Substitutions in a nanobody against a Pseudomonadota toxin

The target is a toxin from Pseudomonadota, possibly a single domain of it: MKAIFFETTSFSATVHDYLVEDEYRRMQNHLIAHPEVRTVMPRTGGFRKMRWQDGRRSKGKGGGLRVIYYWLATECQFWMFAIYDKDELENLTRDQEKALERAISHELKLRGVI

The starting binder is a nanobody, numbered sequentially along the chain shown: EVQLLESGGGEVQPGGSLRLSCAASGFNFSSSRMSWYRQAPGKQREWVSVIFSDGSAYYAESVKGRFTISRDNAKNTLYLQMSSLRAEDTAVYYCAKRGVEIDSADFRPVYYWGQGTLVTVKP

Structure prediction before any mutation:
């Protein structure tokens, strides 16, 4: 089926630094086919992290890309939060995890999902 | 707090060599990609080279074959070996780290810059 992709301002501003349009469409199709297979980030309220191949920048193996998103299954929606190279961001701190949880809980309450 | 401090700049004759260093602190250097940029007078800052945590390295076409980026993770130091220098290589050279700042659920890309070190290739 079809799903809807919503992008944060930061995601929209950066995604094409990493993926040309065809690659981004392939990533979206991959998410649609496998919406819940990716690892949930613990203590974030359900954010997910996906690895993706960085084919644009290099002929060798660099680090891989990471995509942070939220899957709202009841609405068939992907909320796209971040794309970055693994060498650009270490693991989140516990405070950052809590901040993600609070932000997503607040948004879900506003929309009447929880 | 990310800190980057470049050194090793100076004057050199055409065809000469210089080695730039960048001392890094305030982050996990060994797991970070690191870059060199340069800015000639009156021009925009331009990318020169990047090295990833696995040691793979990439270069702008204008410096390929003449410059070598390397890292020493034990010393938290990034290097740029420059050879066959030309007048057009005259610039302030900057060490750079790209990271992501997280505020609530906003993942913003950021660059961290050193103060720069001047390289002058004499005519």
């Amino acid at each position: 089926m079809k799903a809807i992709f919503f992008e944060t301002t930061s995601f929209s501003a950066t995604v094409h630094d990493y993926l040309v349009e065809d690659e981004y469409r392939r990533m979206q199709n991959h998410l649609i086919a496998h919406p819940e297979v990716r690892t949930v980030m613990p203590r974030t309220g359900g954010f997910r992290k996906m690895r993706w191949q960085d084919g644009r920048r290099s002929k060798g193996k660099g680090g891989g890309l990471r995509v942070i998103y939220y899957w709202l299954a009841t609405e068939c929606q992907f909320w796209m939060f971040a794309i970055y190279d693994k060498d650009e961001l270490e693991n989140l701190t516990r405070d950052q995890e809590k901040a993600l949880e609070r932000a997503i809980s607040h948004e879900l309450k506003l929309r009447g999902v929880i | 707090e990310v800190q980057l401090l470049e050194s090793g700049g100076g004057e050199v004759q055409p065809g000469g060599s210089l080695r730039l260093s960048c001392a890094a602190s305030g982050f996990n250097f060994s797991s970070s990609r690191m870059s060199w940029y340069r800015q000639a007078p009156g021009k925009q800052r331009e990318w020169v080279s990047v090295i990833f945590s696995d040691g793979s390295a990439y270069y702008a076409e204008s410096v390929k074959g003449r410059f070598t980026i390397s890292r020493d993770n034990a010393k938290n130091t990034l290097y740029l070996q420059m050879s066959s220098l030309r007048a057009e290589d005259t610039a302030v050279y900057y060490c750079a780290k790209r990271g992501v700042e997280i505020d609530s659920a906003d993942f913003r890309p950021v660059y961290y810059w050193g103060q720069g070190t001047l390289v002058t290739v004499k005519p």

All structures and binding effects here are computed rather than measured, and may be mistaken.

Problem: In trial 1, is S31T bad news for the nanobody's predicted binding?

Solution: No, it is neither good nor bad. In the binder's CDR1 loop, S31 hydrogen-bonds to target E90, whereas threonine only grazes target D87. New contacts elsewhere, including a hydrogen bond from binder R33 to target Y18, may offset the loss. The starting sequence remains the working design.

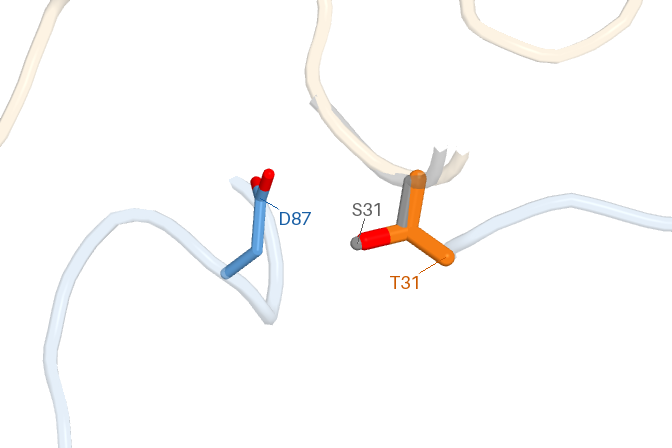
S31T near target D87, with the old binder laid onto the new pose, the old side chain gray, the new one orange and the target residue blue. Each close-up shows one of several predicted models, with close polar atoms joined by dashes; the description keeps to bonds found in a majority of the models.

Problem: How would binding shift if the binder took on P109L in trial 2?

Solution: It is predicted to weaken. P109 in CDR3 rests against target T14, and leucine reaches target Y18 as well. However, binder I102 loses its hold on target L89 and L92. Proline restricts the backbone, so it may help shape the loop for that hydrophobic packing. P109 stays.

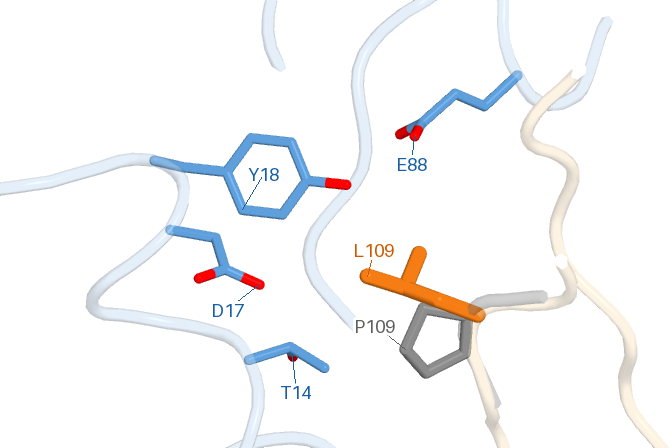
P109L with target T14, D17, Y18 and E88.

Problem: Relative to the working design, would F52Y in trial 3 be expected to raise or lower binding?

Solution: Raise it, according to the prediction. F52 in CDR2 only brushes target D85 and D87, while tyrosine settles against target R57 and D85. Binder D54 gains a salt bridge to target R57, though binder R98 loses its hydrogen bond to target Y18. A ring tipped with a hydroxyl plausibly suits this charged patch better than a bare one. F52Y joins the working design.

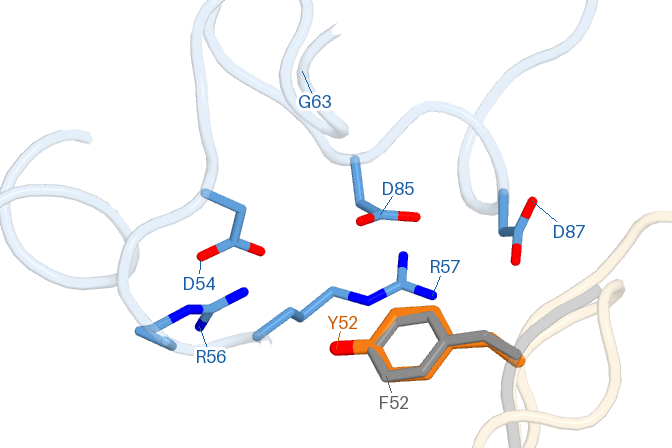
F52Y among target residues including R56, R57, D85 and D87.

Problem: Is the A105Y variant of trial 4 predicted to bind less well than the working design?

Solution: No, about as well. A105 in CDR3 lies against target F81. Tyrosine keeps that contact, reaches target F47 and A103, and hydrogen-bonds to target E107, but binder I102 parts from target Q96. There seems to be room for a ring, with no net reward for it, and A105 is retained.

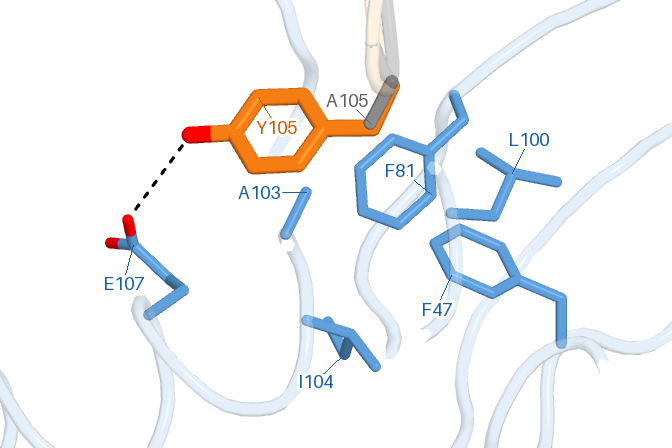
A105Y with target residues including F47, F81, A103 and E107.

Problem: In which direction does S104N push modelled binding in trial 5?

Solution: Nowhere; it stays roughly put. Serine and asparagine at this CDR3 position both merely skim the target helix around A99 and A103. Exchanging small polar side chains at the rim probably matters little, and the substitution is not kept.

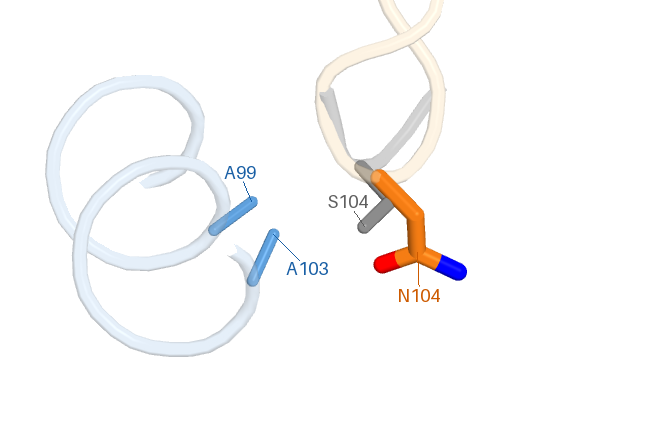
S104N beside target A99 and A103.

Problem: What verdict describes the predicted binding consequence of S32H in trial 6?

Solution: Decline, and a large one. S32 in CDR1 hardly meets target D87, and histidine forms a hydrogen bond to that residue's backbone. Next door, though, binder R33 loses its own backbone pairing with D87 and its packing against target D87 and E88. The new bond apparently displaces a more valuable arrangement, so the working design keeps S32.

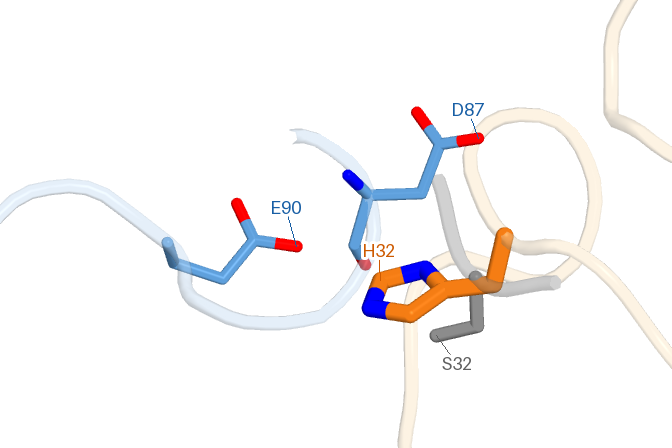
S32H with target D87 and E90.

Problem: May I ask whether A105G, in trial 7, is bad news for binding?

Solution: Yes, the prediction is bad news. The methyl group of binder A105 sits against target F81, whereas glycine makes only glancing contact with target F81, L100 and A103. Losing that small hydrophobic contact, and perhaps loosening CDR3, could account for the decline. Alanine stays.

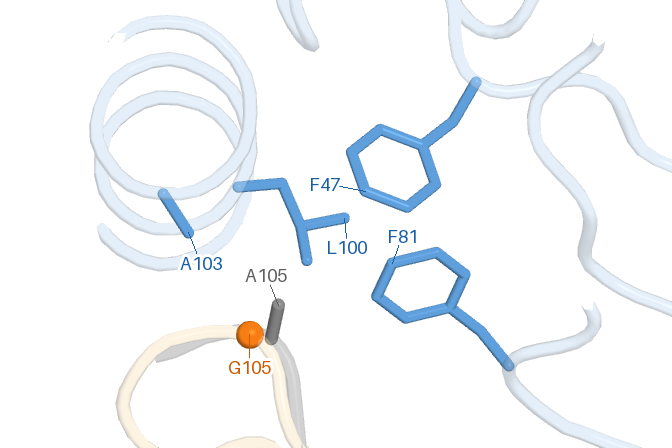
A105G with target F47, F81, L100 and A103.

Problem: How would binding shift if the binder took on S32Y+G99S in trial 8?

Solution: It is predicted to strengthen. Where binder S32 only grazes target D87, tyrosine lies along target E88 and E90 and hydrogen-bonds to E90, with no loss at binder R33. In CDR3, position 99 scarcely touches target E88 as either glycine or serine. The contacts point toward the tyrosine, but neither substitution is tested alone, so the credit belongs to the pair. Both are carried forward.

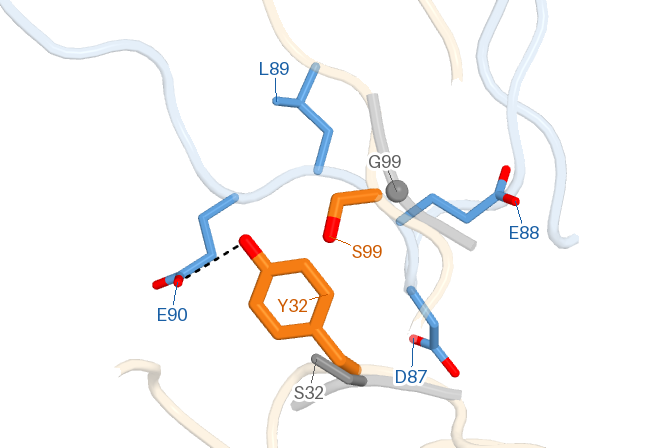
S32Y+G99S with target D87, E88, L89 and E90.

Problem: Relative to the working design, would Y52R+P109D in trial 9 be expected to raise or lower binding?

Solution: Lower it, by a wide predicted margin. Binder position 52 trades ring packing against target R57, D85 and D87 for salt bridges to target D54 and D85. Aspartate at 109 gives up proline's snug contact with target T14. Binder R33 also loses its backbone bond to target D87, and binder Y32 its packing against target E90. The new charge pairs seem unable to cover these losses, though the blame cannot be divided between the substitutions. Neither is kept.

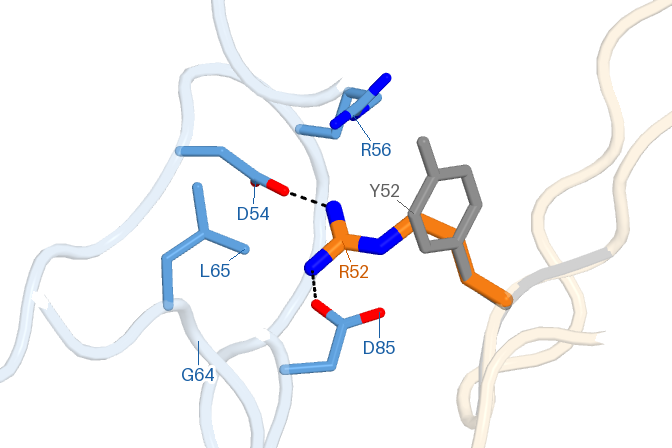
Y52R near target D54, R56 and D85, with the old binder laid onto the new pose.

Problem: In which direction does Y111D push computed binding in trial 10?

Solution: Upward. This CDR3 position has no stable contact with the target before or after. Elsewhere, binder R33 gains packing against target D85 and binder V100 against target E88. Salt bridges from binder D54 to target R57 and from binder R98 to target E88 disappear, as does a hydrogen bond from binder S53 to target K86. These mixed changes do not explain the gain. Y111D enters the working design.

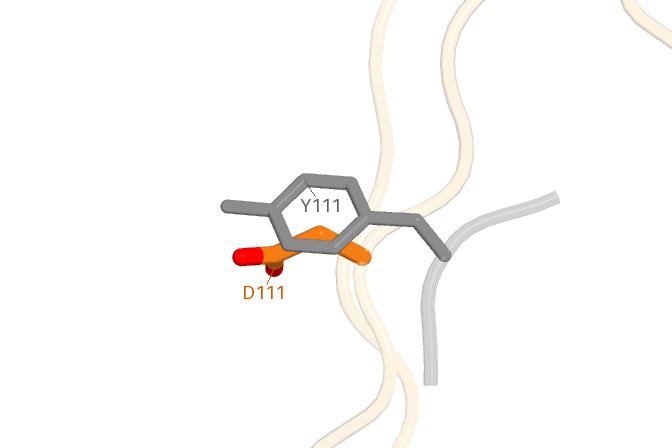
Y111D, with no target residue close enough to be drawn.

Problem: What is the expected binding consequence of A105I in trial 11?

Solution: None. Isoleucine preserves the binder's contact with target F81 and extends it to target L100. As with tyrosine, extra bulk fits this hydrophobic patch without an evident benefit, which suggests that alanine's methyl group already does what is needed. The working design is unchanged.

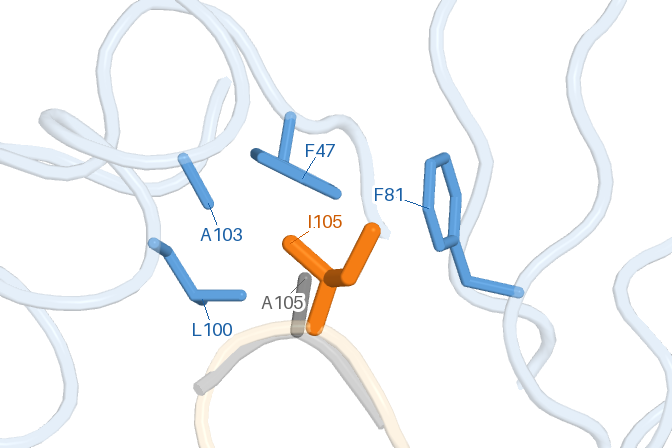
A105I with target F47, F81, L100 and A103.

Problem: Is Y58S, in trial 12, bad news for predicted binding?

Solution: No, neither good nor bad. Binder Y58 in CDR2 leans on target G60 and K61 and hydrogen-bonds to the backbone of target G60 and G62. Serine gives all this up and only brushes target R56. The contacts do not explain why this costs so little, although a glycine-rich loop may be too mobile to offer much grip. Y58 is retained.

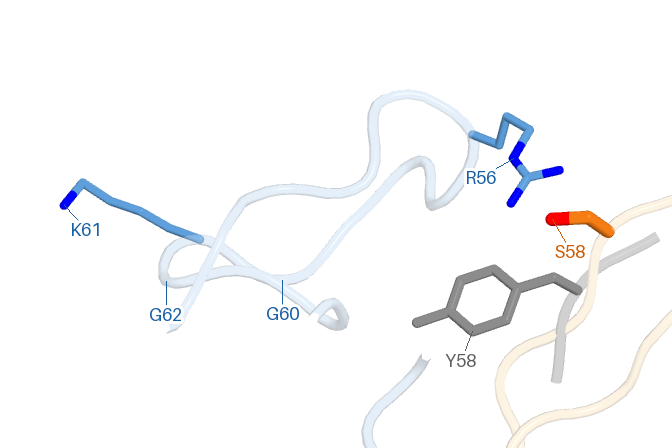
Y58S with target R56, G60, K61 and G62.

Problem: How would binding shift if the binder took on Y32S+R98H in trial 13?

Solution: It is predicted to weaken sharply. Returning to serine removes binder Y32's contacts with target E88 and E90. In CDR3, R98 forms a salt bridge with target D17, hydrogen-bonds to target Y18 and lies against target E88; the shorter, mostly uncharged histidine only skims target D87 and E88. The whole pose shifts, perhaps because both loops lose support together. The pair is discarded.

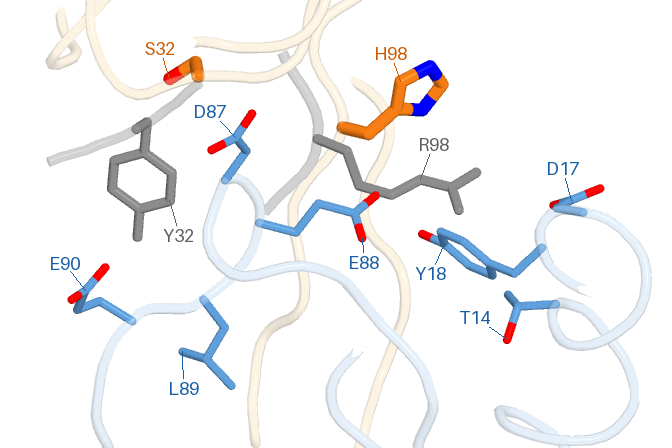
Y32S+R98H with target residues including D17, Y18, E88 and E90.

Problem: Relative to the working design, would R33K in trial 14 be expected to raise or lower binding?

Solution: Neither; predicted binding is about the same. Like arginine at this CDR1 position, lysine forms salt bridges with target D85 and E88 and pairs its backbone with target D87. It loses packing against D87 but no longer sits close to the like charge of target R57, and it bonds to the backbone of target G60. Either long, positive side chain appears to serve. R33 stays.

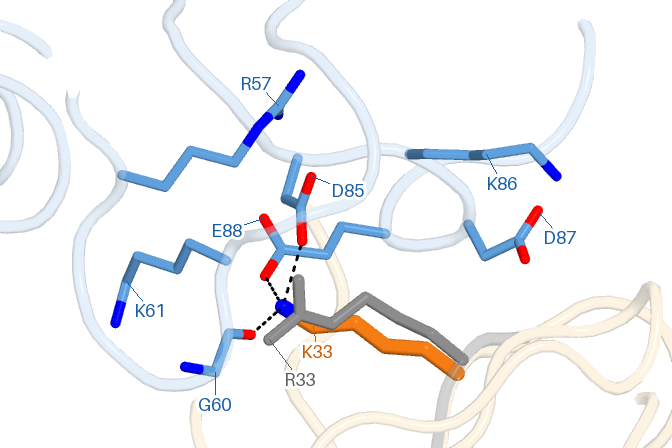
R33K among target residues including R57, G60, D85, D87 and E88.

Problem: Is the Y58Q+S99Y variant of trial 15 predicted to bind less well than the working design?

Solution: Yes, less well. Binder position 58 leaves target G60 through G62 to lie against target R57 and bond to the backbone of target R56. Tyrosine at 99 touches target E88 as faintly as serine does, and binder N28 loses its hydrogen bond to target E90. Since position 58 tolerates serine, bulk at 99 is a reasonable suspect, but this trial does not isolate it. Neither substitution is adopted.

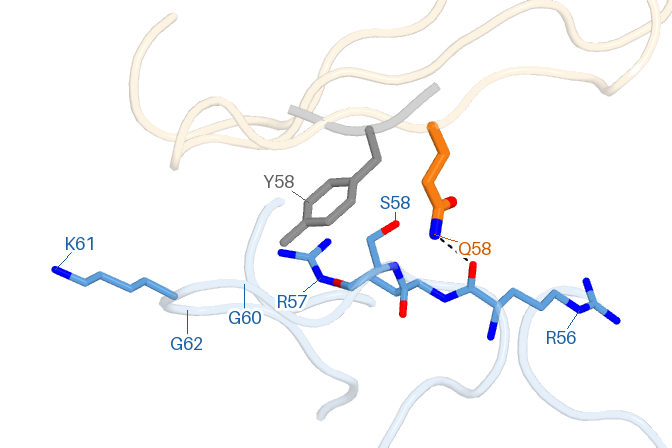
Y58Q with target residues including R56, R57, G60 and K61.

Problem: In which direction does S31T+Y32K push modelled binding in trial 16?

Solution: Downward. Lysine makes a salt bridge to target E90 in place of binder Y32's ring packing and hydrogen bond, and threonine loosens binder position 31 from the same glutamate. Hydrogen bonds from binder N28 to target E90 and between the backbones of binder R33 and target D87 also vanish. A charge pair may be a poor exchange for a closely fitted CDR1, and both substitutions are dropped.

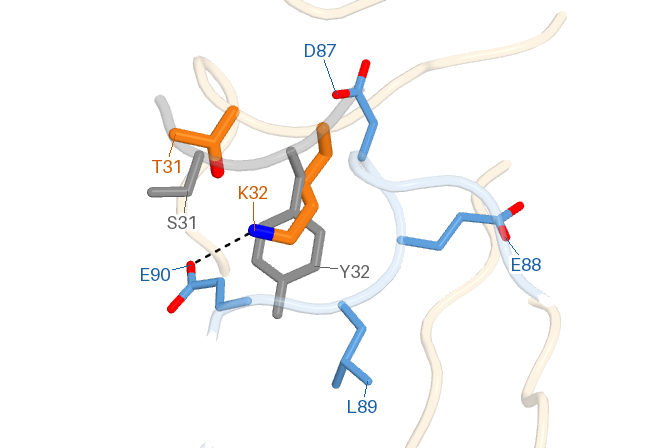
S31T+Y32K with target D87, E88, L89 and E90.

Problem: What verdict sums up the predicted binding consequence of A105G, made on the current working design in trial 17?

Solution: Decline. Glycine again gives up firm contact with target F81. Binder D54 gains a salt bridge to target K86 and binder F107 reaches target F47, but these apparently do not compensate. The repeated result supports a need for some side chain at 105, and alanine stays.

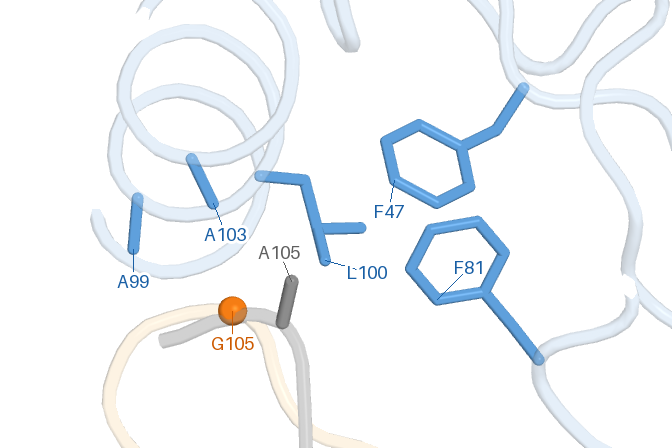
A105G with target F47, F81, A99, L100 and A103.

Problem: Would R33T, in trial 18, be bad news for binding?

Solution: Yes, it is predicted to be very bad news. Threonine keeps the backbone bond to target D87 and hydrogen-bonds to target D85, but the salt bridges to target D85 and E88 are gone. Binder N28 and S31 also lose their contacts with target E90. Set beside the tolerated lysine, this suggests that position 33 needs positive charge and reach. R33 is kept.

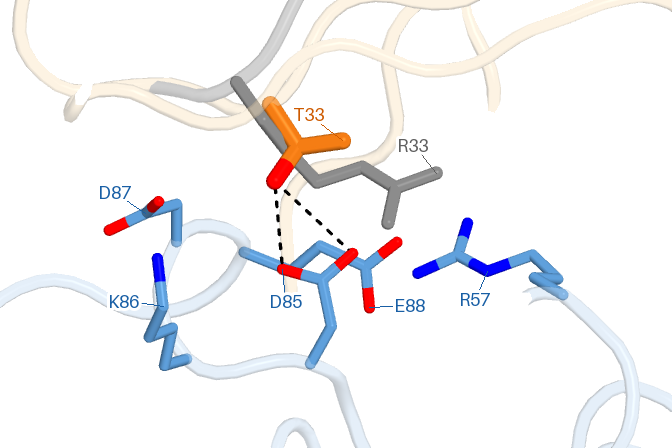
R33T with target R57, D85, K86, D87 and E88.

Problem: How would binding shift if the binder took on Y32M+P109G in trial 19?

Solution: It is expected to weaken. Methionine lies against target D87 and E88 but lacks tyrosine's hydrogen bond and packing at target E90, from which binder S31 also withdraws. Glycine at 109 loses contact with target T14 and may make CDR3 more flexible. Either substitution could be responsible, and neither is kept.

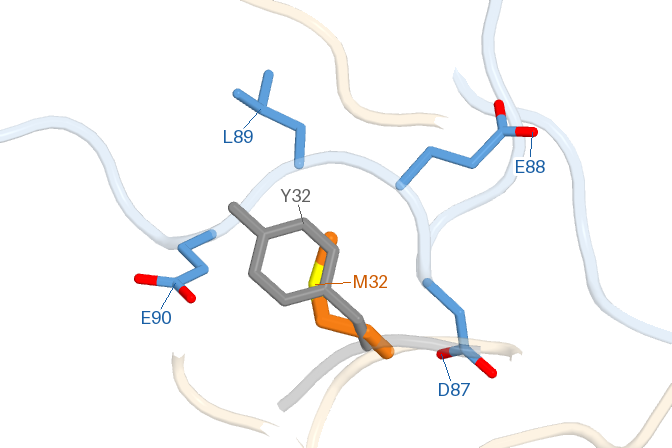
Y32M with target D87, E88, L89 and E90.

The best design overall carries S32Y+F52Y+G99S+Y111D. It is predicted to bind far better than the starting nanobody, and its interface is modelled with confidence.

Its sequence is: EVQLLESGGGEVQPGGSLRLSCAASGFNFSSYRMSWYRQAPGKQREWVSVIYSDGSAYYAESVKGRFTISRDNAKNTLYLQMSSLRAEDTAVYYCAKRSVEIDSADFRPVDYWGQGTLVTVKP

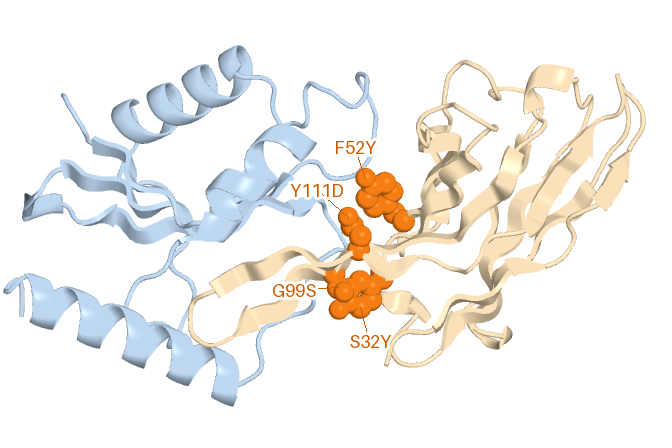
The whole final complex, with the target pale blue, the binder pale orange and the side chains that differ from the start as orange spheres.

The predictions favor a binder that fits closely along the target's acidic stretch from D85 to E90. That means arginine or lysine at binder position 33, with its backbone paired to target D87, and tyrosine at 52 to combine packing with hydrogen bonding. They also favor Y32 together with S99, and aspartate at 111 for reasons the contacts leave open. Binder R98 links this region to target D17 and Y18, though its role is not tested alone.

On the target's hydrophobic patch around F81, L89 and L100, the favored design keeps the nonpolar binder residues V100, I102 and F107, none of which is varied. Alanine suffices at binder position 105, and every variant that replaces P109 fares worse. Binder positions 31, 58 and 104 each tolerate a small polar replacement.

The predictions disfavor glycine at binder position 105, histidine at 32 and a short, neutral side chain at 33. They also disfavor new salt bridges or hydrogen bonds that come at the expense of the backbone pairing between binder R33 and target D87.